# Side-chain replacements in a minibinder against a Pseudomonadota acetyltransferase

A phenylalanine that follows a serine and a glycine in a loop is the most distinctive residue of this site, a large aromatic ring among small neighbours. It belongs to the target, an acetyltransferase from Pseudomonadota, whose sequence here may cover only one domain.

Target sequence: MNHIISNTAVISPKADIEISNSGLKLYIDDHTVIDAFVKIKFSGFADIRIGRRCYINSGCVLYCGNGITMGDNVIIAANCTFAGINHAYSNHKIPIRDQGFLPSKGGILIENDVWIGAGCVFLDGAVVRSGCVIAANSLIKGECKSNGIYAGAPAQFLRYR

Starting binder sequence: DNEIYRELRRLGLTKEEIKRIGLELIEEARRRYPELLEPDDEAVLEWEETFRNPGRYTDGQLLWALANFIQRYRGLARAHRRRRRRRRR

Predicted complex (target, then binder):
């Protein structure tokens, strides 16, 4: 197994973690929990890094894409999607599948001490700063400022916590 | 495409090499497939900006951009062949 997973992390046997054909790695630090039916896929070019004491709830899908970096103490509710990669689609003369993926906007960054509600979607370039609360069913494609509460599709600042 | 990316990664290209190759491929695509590739194609402009500014990006970002433009180039070539076959009928 080419992944680097702390021996204190708890990975459900019902989670589905791909082995990368490109040598990409999943890093999981101490005391992090990966719940049942989480899918981690290496369909991009960058590693997935998850810090200490995180909880990734059932049904979440993590596509490595342009990279996923999570800090410590991140709580992610069920059925969130980390989809940090975009097909090119603007040429009407060739099929979308033949247009490739757009250049990276930096992947997805979730800093420390973040609570993410159920059913959220994160796109390439999303940055969730420390202390944020992300309401359920939000679409995150830009920066969520420290200690902010964000909601909606696309997510908008509601107030500081 | 992961396969193209893996092949390119083995070459150990520098940022300057990726820049040169990427810009040359864009220029070649514009020259060879003008009927299929508009000069103001939003995605191609993003690739071009990326290759022209390699210092703004990591090695991985640059290499990924190159791998995906190669995939686009192959797509243009396939579409070109299909158009030629239809015209000959």

Besides that ring, Phe45, the target presents a loop around Ser22 and a long stretch from Ile85 to Gly106, which includes a short helical turn at Arg97 to Gln99. The 89-residue binder meets them with helices 1, 3 and 4 and the loop before helix 3. All structures and outcomes here are computed predictions, not laboratory measurements. Each round modifies the running best, initially the starting binder, and is compared with it.

## The binder's loop and the outer part of helix 4

In round 1, p.Leu36Asp is predicted to diminish binding. Binder Leu36, in the loop, rests against target Lys93 and hydrogen-bonds through its backbone to target Asn91, whereas the variant cannot be placed reliably. Although aspartate could pair with a lysine, nonpolar contact with the lysine's hydrocarbon stem may matter more.

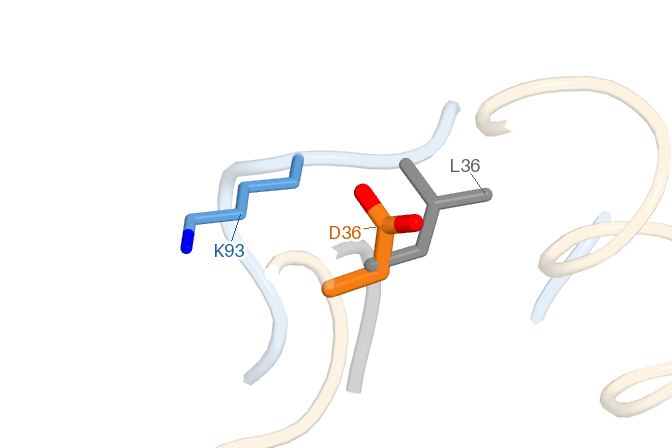
The p.Leu36Asp replacement beside target Lys93, with the old side chain in gray, the new one in orange and the target in blue. The close-ups each come from a single predicted structure, whose polar contacts are dashed; only those that persist from model to model count as bonds in the text.

Round 2 introduces p.Arg78Lys in helix 4, and predicted affinity is essentially unchanged. Lysine keeps the salt bridge that arginine makes with target Asp98, so either positive side chain appears to serve. The replacement is not kept.

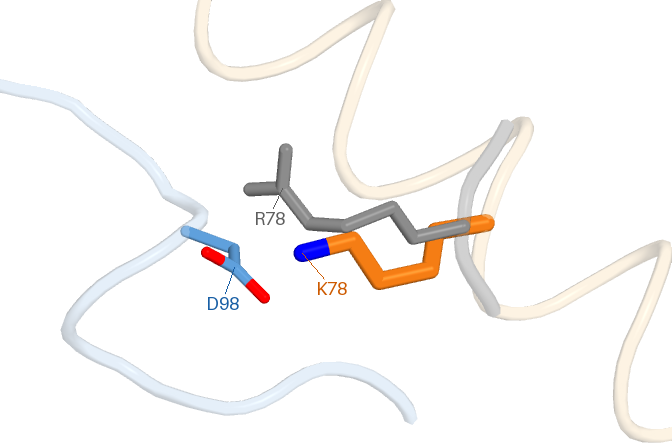
Binder p.Arg78Lys with target Asp98.

With p.Glu35Asp, the round 3 variant is predicted to bind about as well as the running best, which stays in place. This loop position hydrogen-bonds to target Lys93 through its backbone, which plausibly explains why a shorter side chain makes little difference. Binder Arg72 also gains contact with target Ile94.

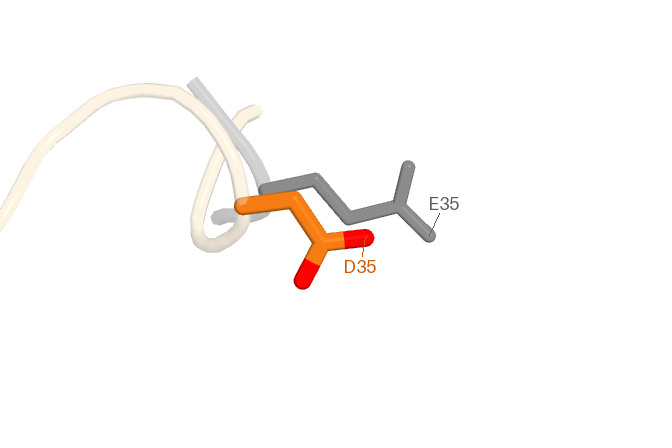
Binder p.Glu35Asp, with no target residue near enough to draw.

## The target loops around Ser22, Phe45, Ser90 and Phe101

Round 4 combines p.Asp41Ser and p.Glu46Thr, and predicted affinity decreases sharply. Binder Asp41, in the loop, hydrogen-bonds to target Ser90, while Glu46 in helix 3 lies against target Pro103. The variant has no dependable pose. The shorter side chains may fail to reach their partners, but their effects cannot be separated.

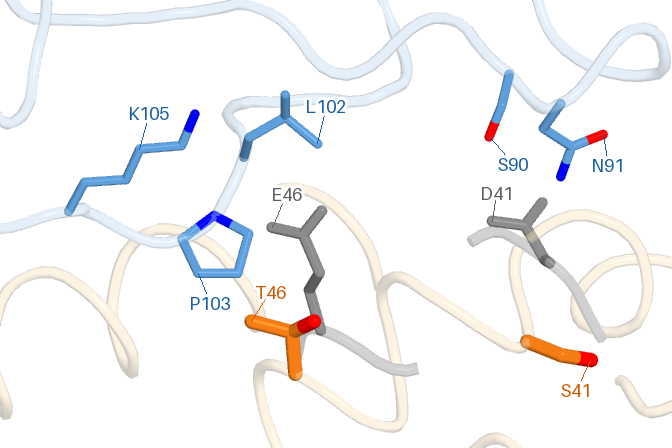
Binder p.Asp41Ser and p.Glu46Thr near target Ser90, Asn91, Leu102 and Pro103.

In round 5, p.Leu36Asp with p.Trp64Ser is predicted to bind far worse. Binder Trp64, in helix 4, spreads its ring across target Gly44, Phe45, Ile85 and Phe101, a nonpolar surface that serine is too small to cover. No reliable complex emerges. The decline exceeds that of p.Leu36Asp alone, suggesting that removing the tryptophan has its own cost.

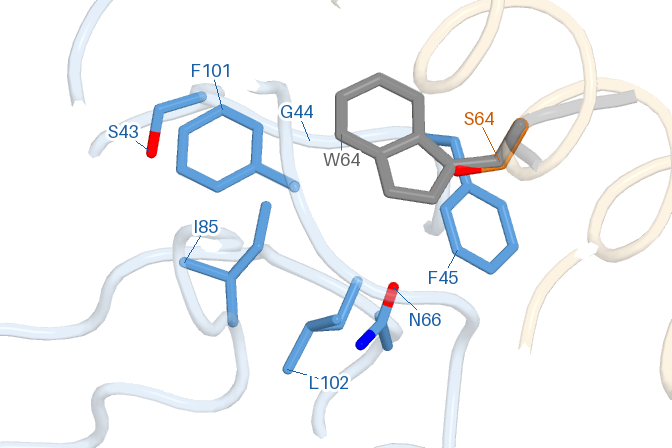
Binder p.Trp64Ser, laid onto the earlier design's pose, among target Gly44, Phe45, Ile85 and Phe101.

Round 6 places p.Arg9Phe in helix 1, and predicted affinity decreases. Binder Arg9 hydrogen-bonds to the backbone of target Ser22. A phenyl ring cannot donate such a bond, which may be why the variant's placement is uncertain.

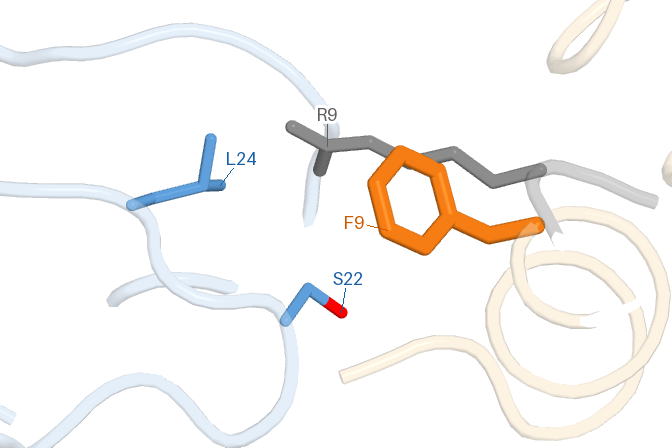
Binder p.Arg9Phe near target Ser22 and Leu24.

The round 7 replacement, p.Glu42Leu in helix 3, is predicted to diminish binding. Binder Glu42 only grazes target Ser90, yet the leucine variant lacks a well-defined pose. So slight a contact does not explain the result.

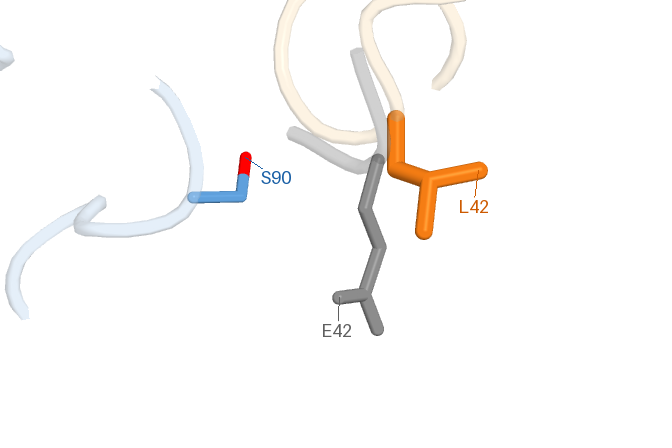
Binder p.Glu42Leu beside target Ser90.

Round 8 pairs p.Asn2Arg with p.Ala43Ser, and the variant is predicted to bind worse. Binder Asn2, near the amino terminus, brushes target Ser22, and Ala43 in helix 3 lightly meets target Ala88, Ser90 and Leu102. The new complex is too uncertain to show which replacement is responsible.

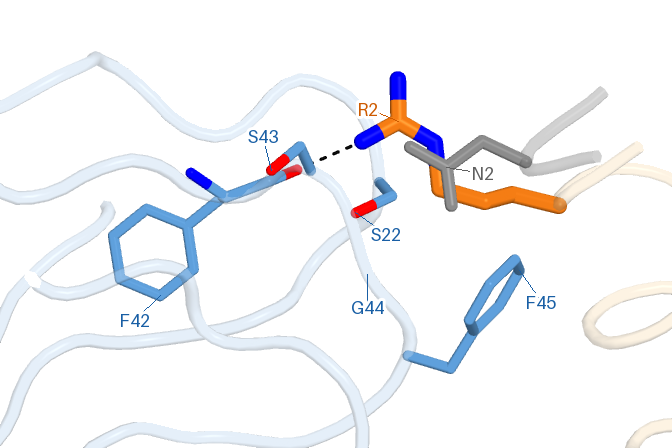
Binder p.Asn2Arg near target Ser22, Ser43, Gly44 and Phe45.

In round 9, p.Asn68Asp and p.Arg72Lys in helix 4 are predicted to diminish binding greatly. Binder Asn68 sits against target Gly100 and Phe101 and hydrogen-bonds to the latter's backbone, while binder Arg72 leans on target Gln99. The variant cannot be positioned with confidence. Losing asparagine's hydrogen-bond donor is a possible cause, though neither replacement is tested alone. The starting binder remains the running best.

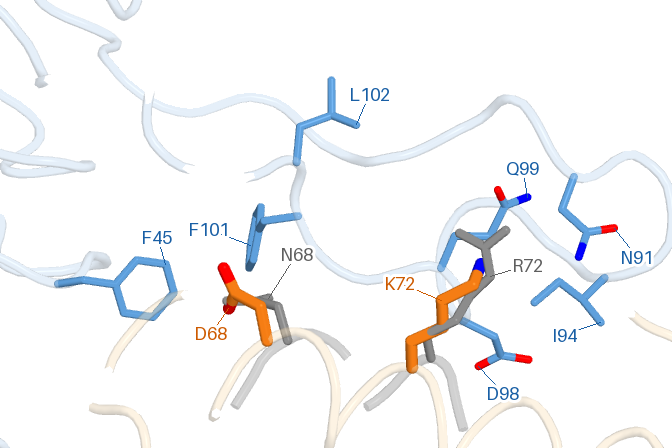
Binder p.Asn68Asp and p.Arg72Lys near target Asn91, Ile94, Gln99 and Phe101.

## The target's helical turn and its flanking loops

Round 10 introduces p.Gly75Ala in helix 4, and predicted affinity increases. Glycine hardly reaches target Ile94 and Asp98, whereas alanine settles against Asp98, and binder Arg72 gains a hydrogen bond to target Gln99. The methyl group probably fills a small gap and may also steady the helix. This variant becomes the running best.

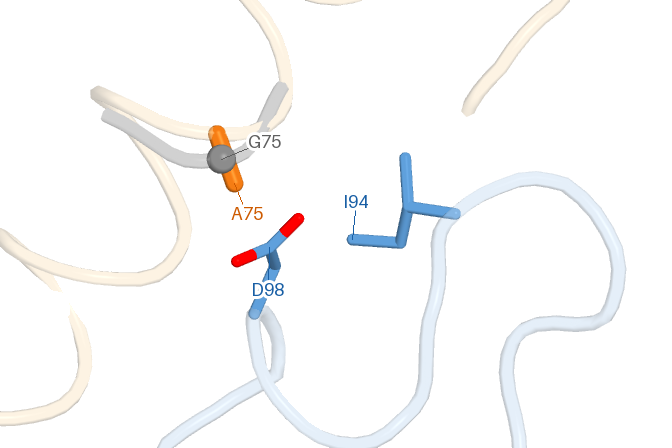
Binder p.Gly75Ala with target Ile94 and Asp98.

Round 11 applies p.Arg78Lys to this background, with no appreciable change in predicted affinity, and the replacement is not kept. This time lysine loses the salt bridge to target Asp98, suggesting that the bridge is dispensable. However, other contacts shift too: binder Asp1 gains contacts with target Ser20 and Ser22, and binder Asp41 loses a hydrogen bond to target Asn91.

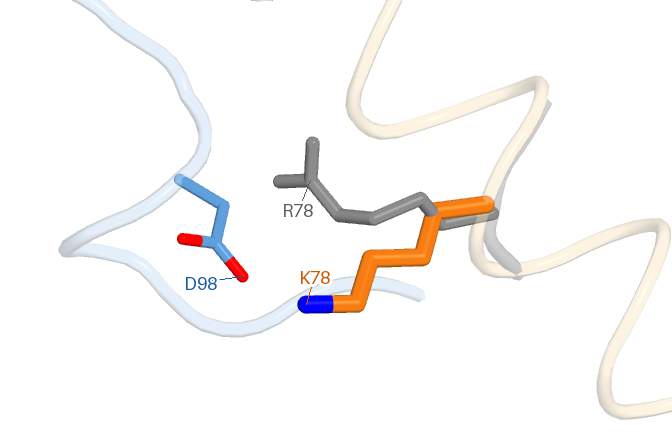
Binder p.Arg78Lys shown with target Asp98.

In round 12, p.Glu35Asp, p.Ala43Asp and p.Trp47Tyr together leave predicted binding about level. Binder Asp35 keeps its backbone bond to target Lys93. In helix 3, Asp43 fits against target Ala88, Ser90 and Leu102 and hydrogen-bonds to Tyr89 and Ser90. Binder Tyr47 stays on target Pro103 and adds a bond to the backbone of target Phe101. Losses elsewhere, including binder Gln61's contact with target Phe45, may offset these gains. None of the replacements is carried forward.

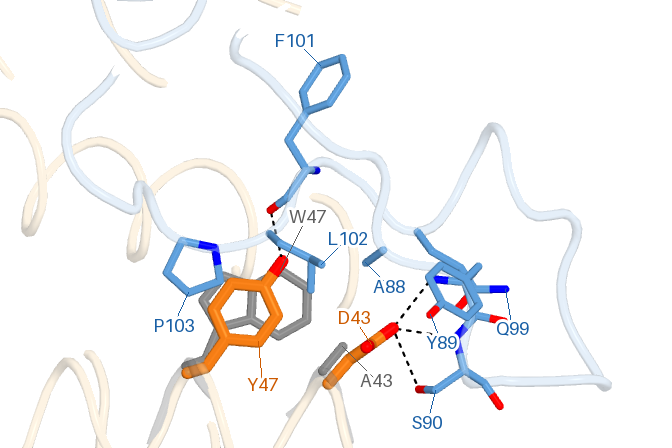
Binder p.Ala43Asp and p.Trp47Tyr near target Ala88, Tyr89, Ser90, Phe101 and Pro103.

Round 13 combines p.Ala43Ser with p.Arg72Phe and is predicted to boost binding greatly. Binder Ser43 keeps alanine's backbone hydrogen bond to target Ser90 and adds one through its hydroxyl. Binder Phe72 gives up arginine's hydrogen bonds to target Gln99 and instead lies against target Asn91, Ile94 and Gln99, a surface that may suit a flat, nonpolar ring. Binder Trp47 also reaches target Ala88, while binder Arg78 loses its salt bridge. Neither replacement is isolated, and p.Ala43Ser also appears in round 8, so the credit belongs to the pair. Both enter the running best.

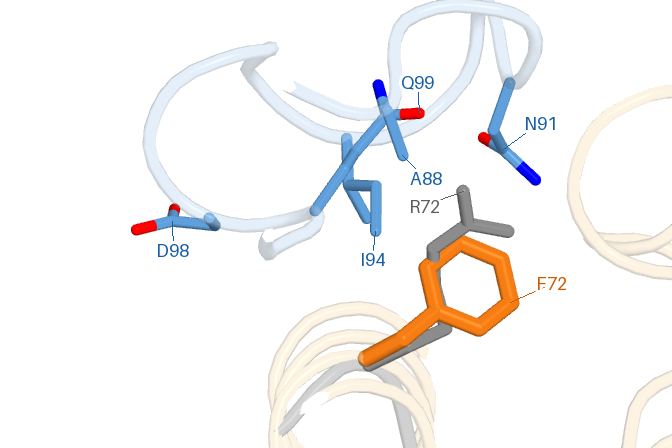
Binder p.Arg72Phe among target Asn91, Ile94, Asp98 and Gln99.

## The binder's amino terminus, loops and helix 4 face

The round 14 variant, p.Asp1Ser, is predicted to bind much like the running best and is not kept. Binder Asp1 hydrogen-bonds to target Asn21 and Ser22, whereas serine makes no lasting contact. These terminal bonds may be worth little, or new contacts may compensate, such as a bond from binder Asn2 to the backbone of target Gly44.

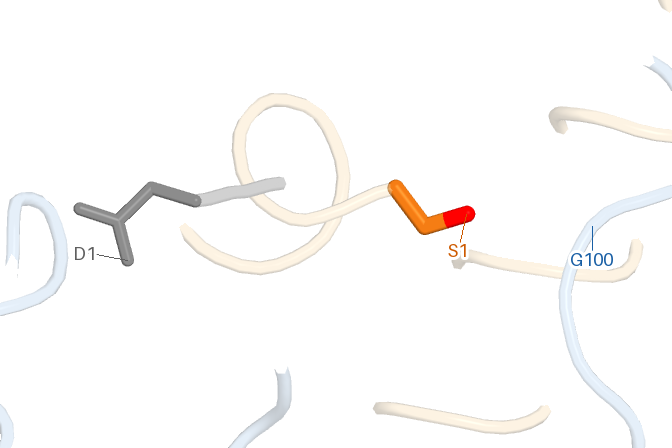
Binder p.Asp1Ser, with the old binder laid onto the new pose and target Gly100 drawn.

Round 15 places p.Gly60Asp in helix 4, and predicted affinity holds steady. Glycine scarcely meets target Phe45, while aspartate rests against it. A charged carboxylate is presumably a poor partner for this nonpolar ring, and the running best keeps glycine.

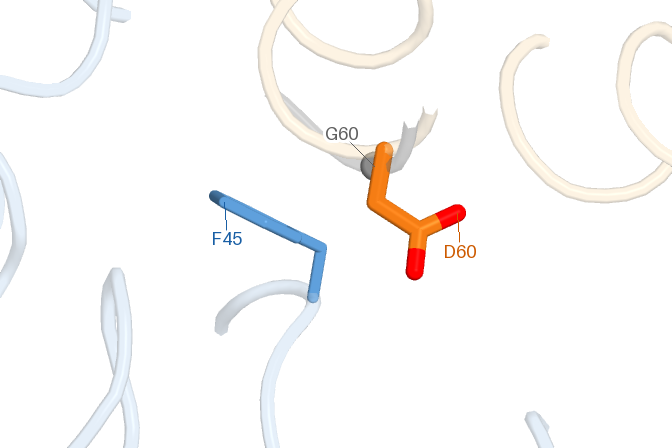
Binder p.Gly60Asp beside target Phe45.

In round 16, p.Leu36Val, p.Gln61Glu and p.Gln71Tyr give a variant that is predicted to bind better. Binder Val36 preserves leucine's contacts with target Asn91 and Lys93, consistent with a nonpolar preference there. In helix 4, Glu61 retains glutamine's contacts with target Phe45 and Ser104. Binder Gln71 only skims the target in the running best, but Tyr71 lies along target Asp98, Gln99 and Gly100 and hydrogen-bonds to the backbone of Arg97. Target Ile94 now meets binder Ala75 and Leu76 instead of Phe72. Tyrosine changes the contacts most, though its contribution is not isolated. All three replacements are carried forward.

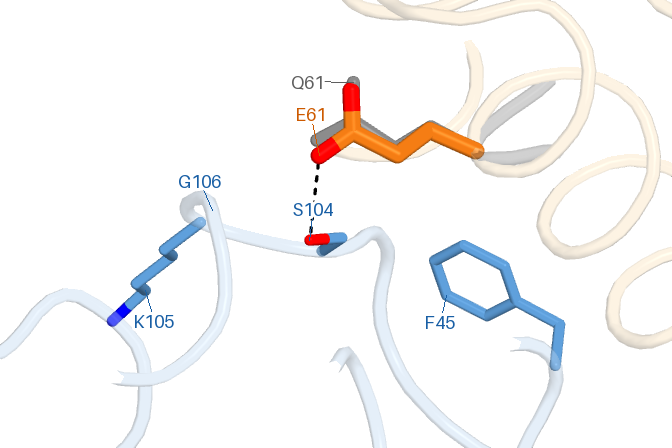
Binder p.Gln61Glu near target Phe45, Ser104, Lys105 and Gly106.

Round 17 joins p.Glu35Asp and p.Gly60Asp, and predicted binding is about the same. As when each is tried alone, binder Asp35 keeps the backbone bond to target Lys93 and binder Asp60 touches target Phe45. Neither is retained.

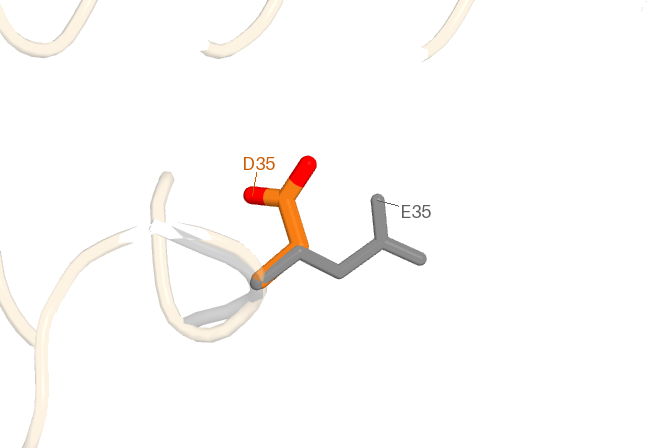
Binder p.Glu35Asp, with no target residue within drawing distance.

In round 18, p.Thr14Ser with p.Gly60Asp has little effect on predicted affinity. Binder position 14, in a loop, holds no steady contact as threonine or serine, and binder Asp60 again meets target Phe45 without evident benefit. The running best is unchanged.

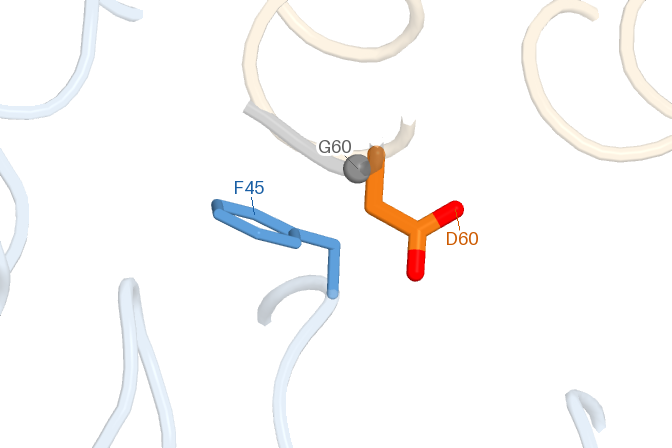
Binder p.Gly60Asp shown with target Phe45.

## The whole interface

The best design overall comes from round 16 and carries p.Leu36Val, p.Ala43Ser, p.Gln61Glu, p.Gln71Tyr, p.Arg72Phe and p.Gly75Ala. It is predicted to bind far better than the starting binder, and its interface is modelled with confidence.

Final binder sequence: DNEIYRELRRLGLTKEEIKRIGLELIEEARRRYPEVLEPDDESVLEWEETFRNPGRYTDGELLWALANFIYFYRALARAHRRRRRRRRR

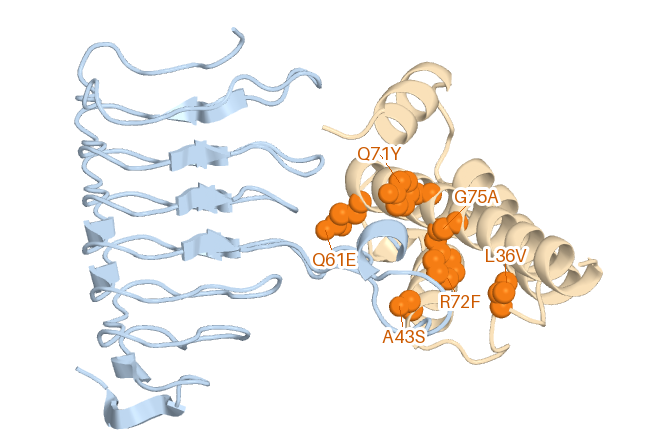
The whole final complex, with the target in pale blue, the binder in pale orange and side chains that differ from the start as orange spheres.

The predictions favor an interface built on binder helix 4. Its Trp64 covers the nonpolar patch of target Phe45, Ile85 and Phe101, and its Asn68 offers an amide to the target backbone. Around the target's helical turn, they favor alanine over glycine at binder position 75 and aromatic rings at 71 and 72, although each ring is tested only alongside other replacements.

In support, the favored binder has a nonpolar residue at 36 against target Lys93, hydrogen-bonding side chains at 41 and 43 for target Ser90, glutamate at 46 and an aromatic ring at 47 against target Pro103, and arginine at 9 for the backbone of target Ser22.

The predictions disfavor aspartate at binder position 36, phenylalanine at 9 and leucine at 42, as well as the combinations that shrink Trp64, shorten Asp41 and Glu46, or pair Asp68 with Lys72. Charge-preserving exchanges at 35 and 78 and an aspartate at 60 bring no predicted gain, so an added contact is not enough by itself: its chemistry apparently has to suit the surface it meets.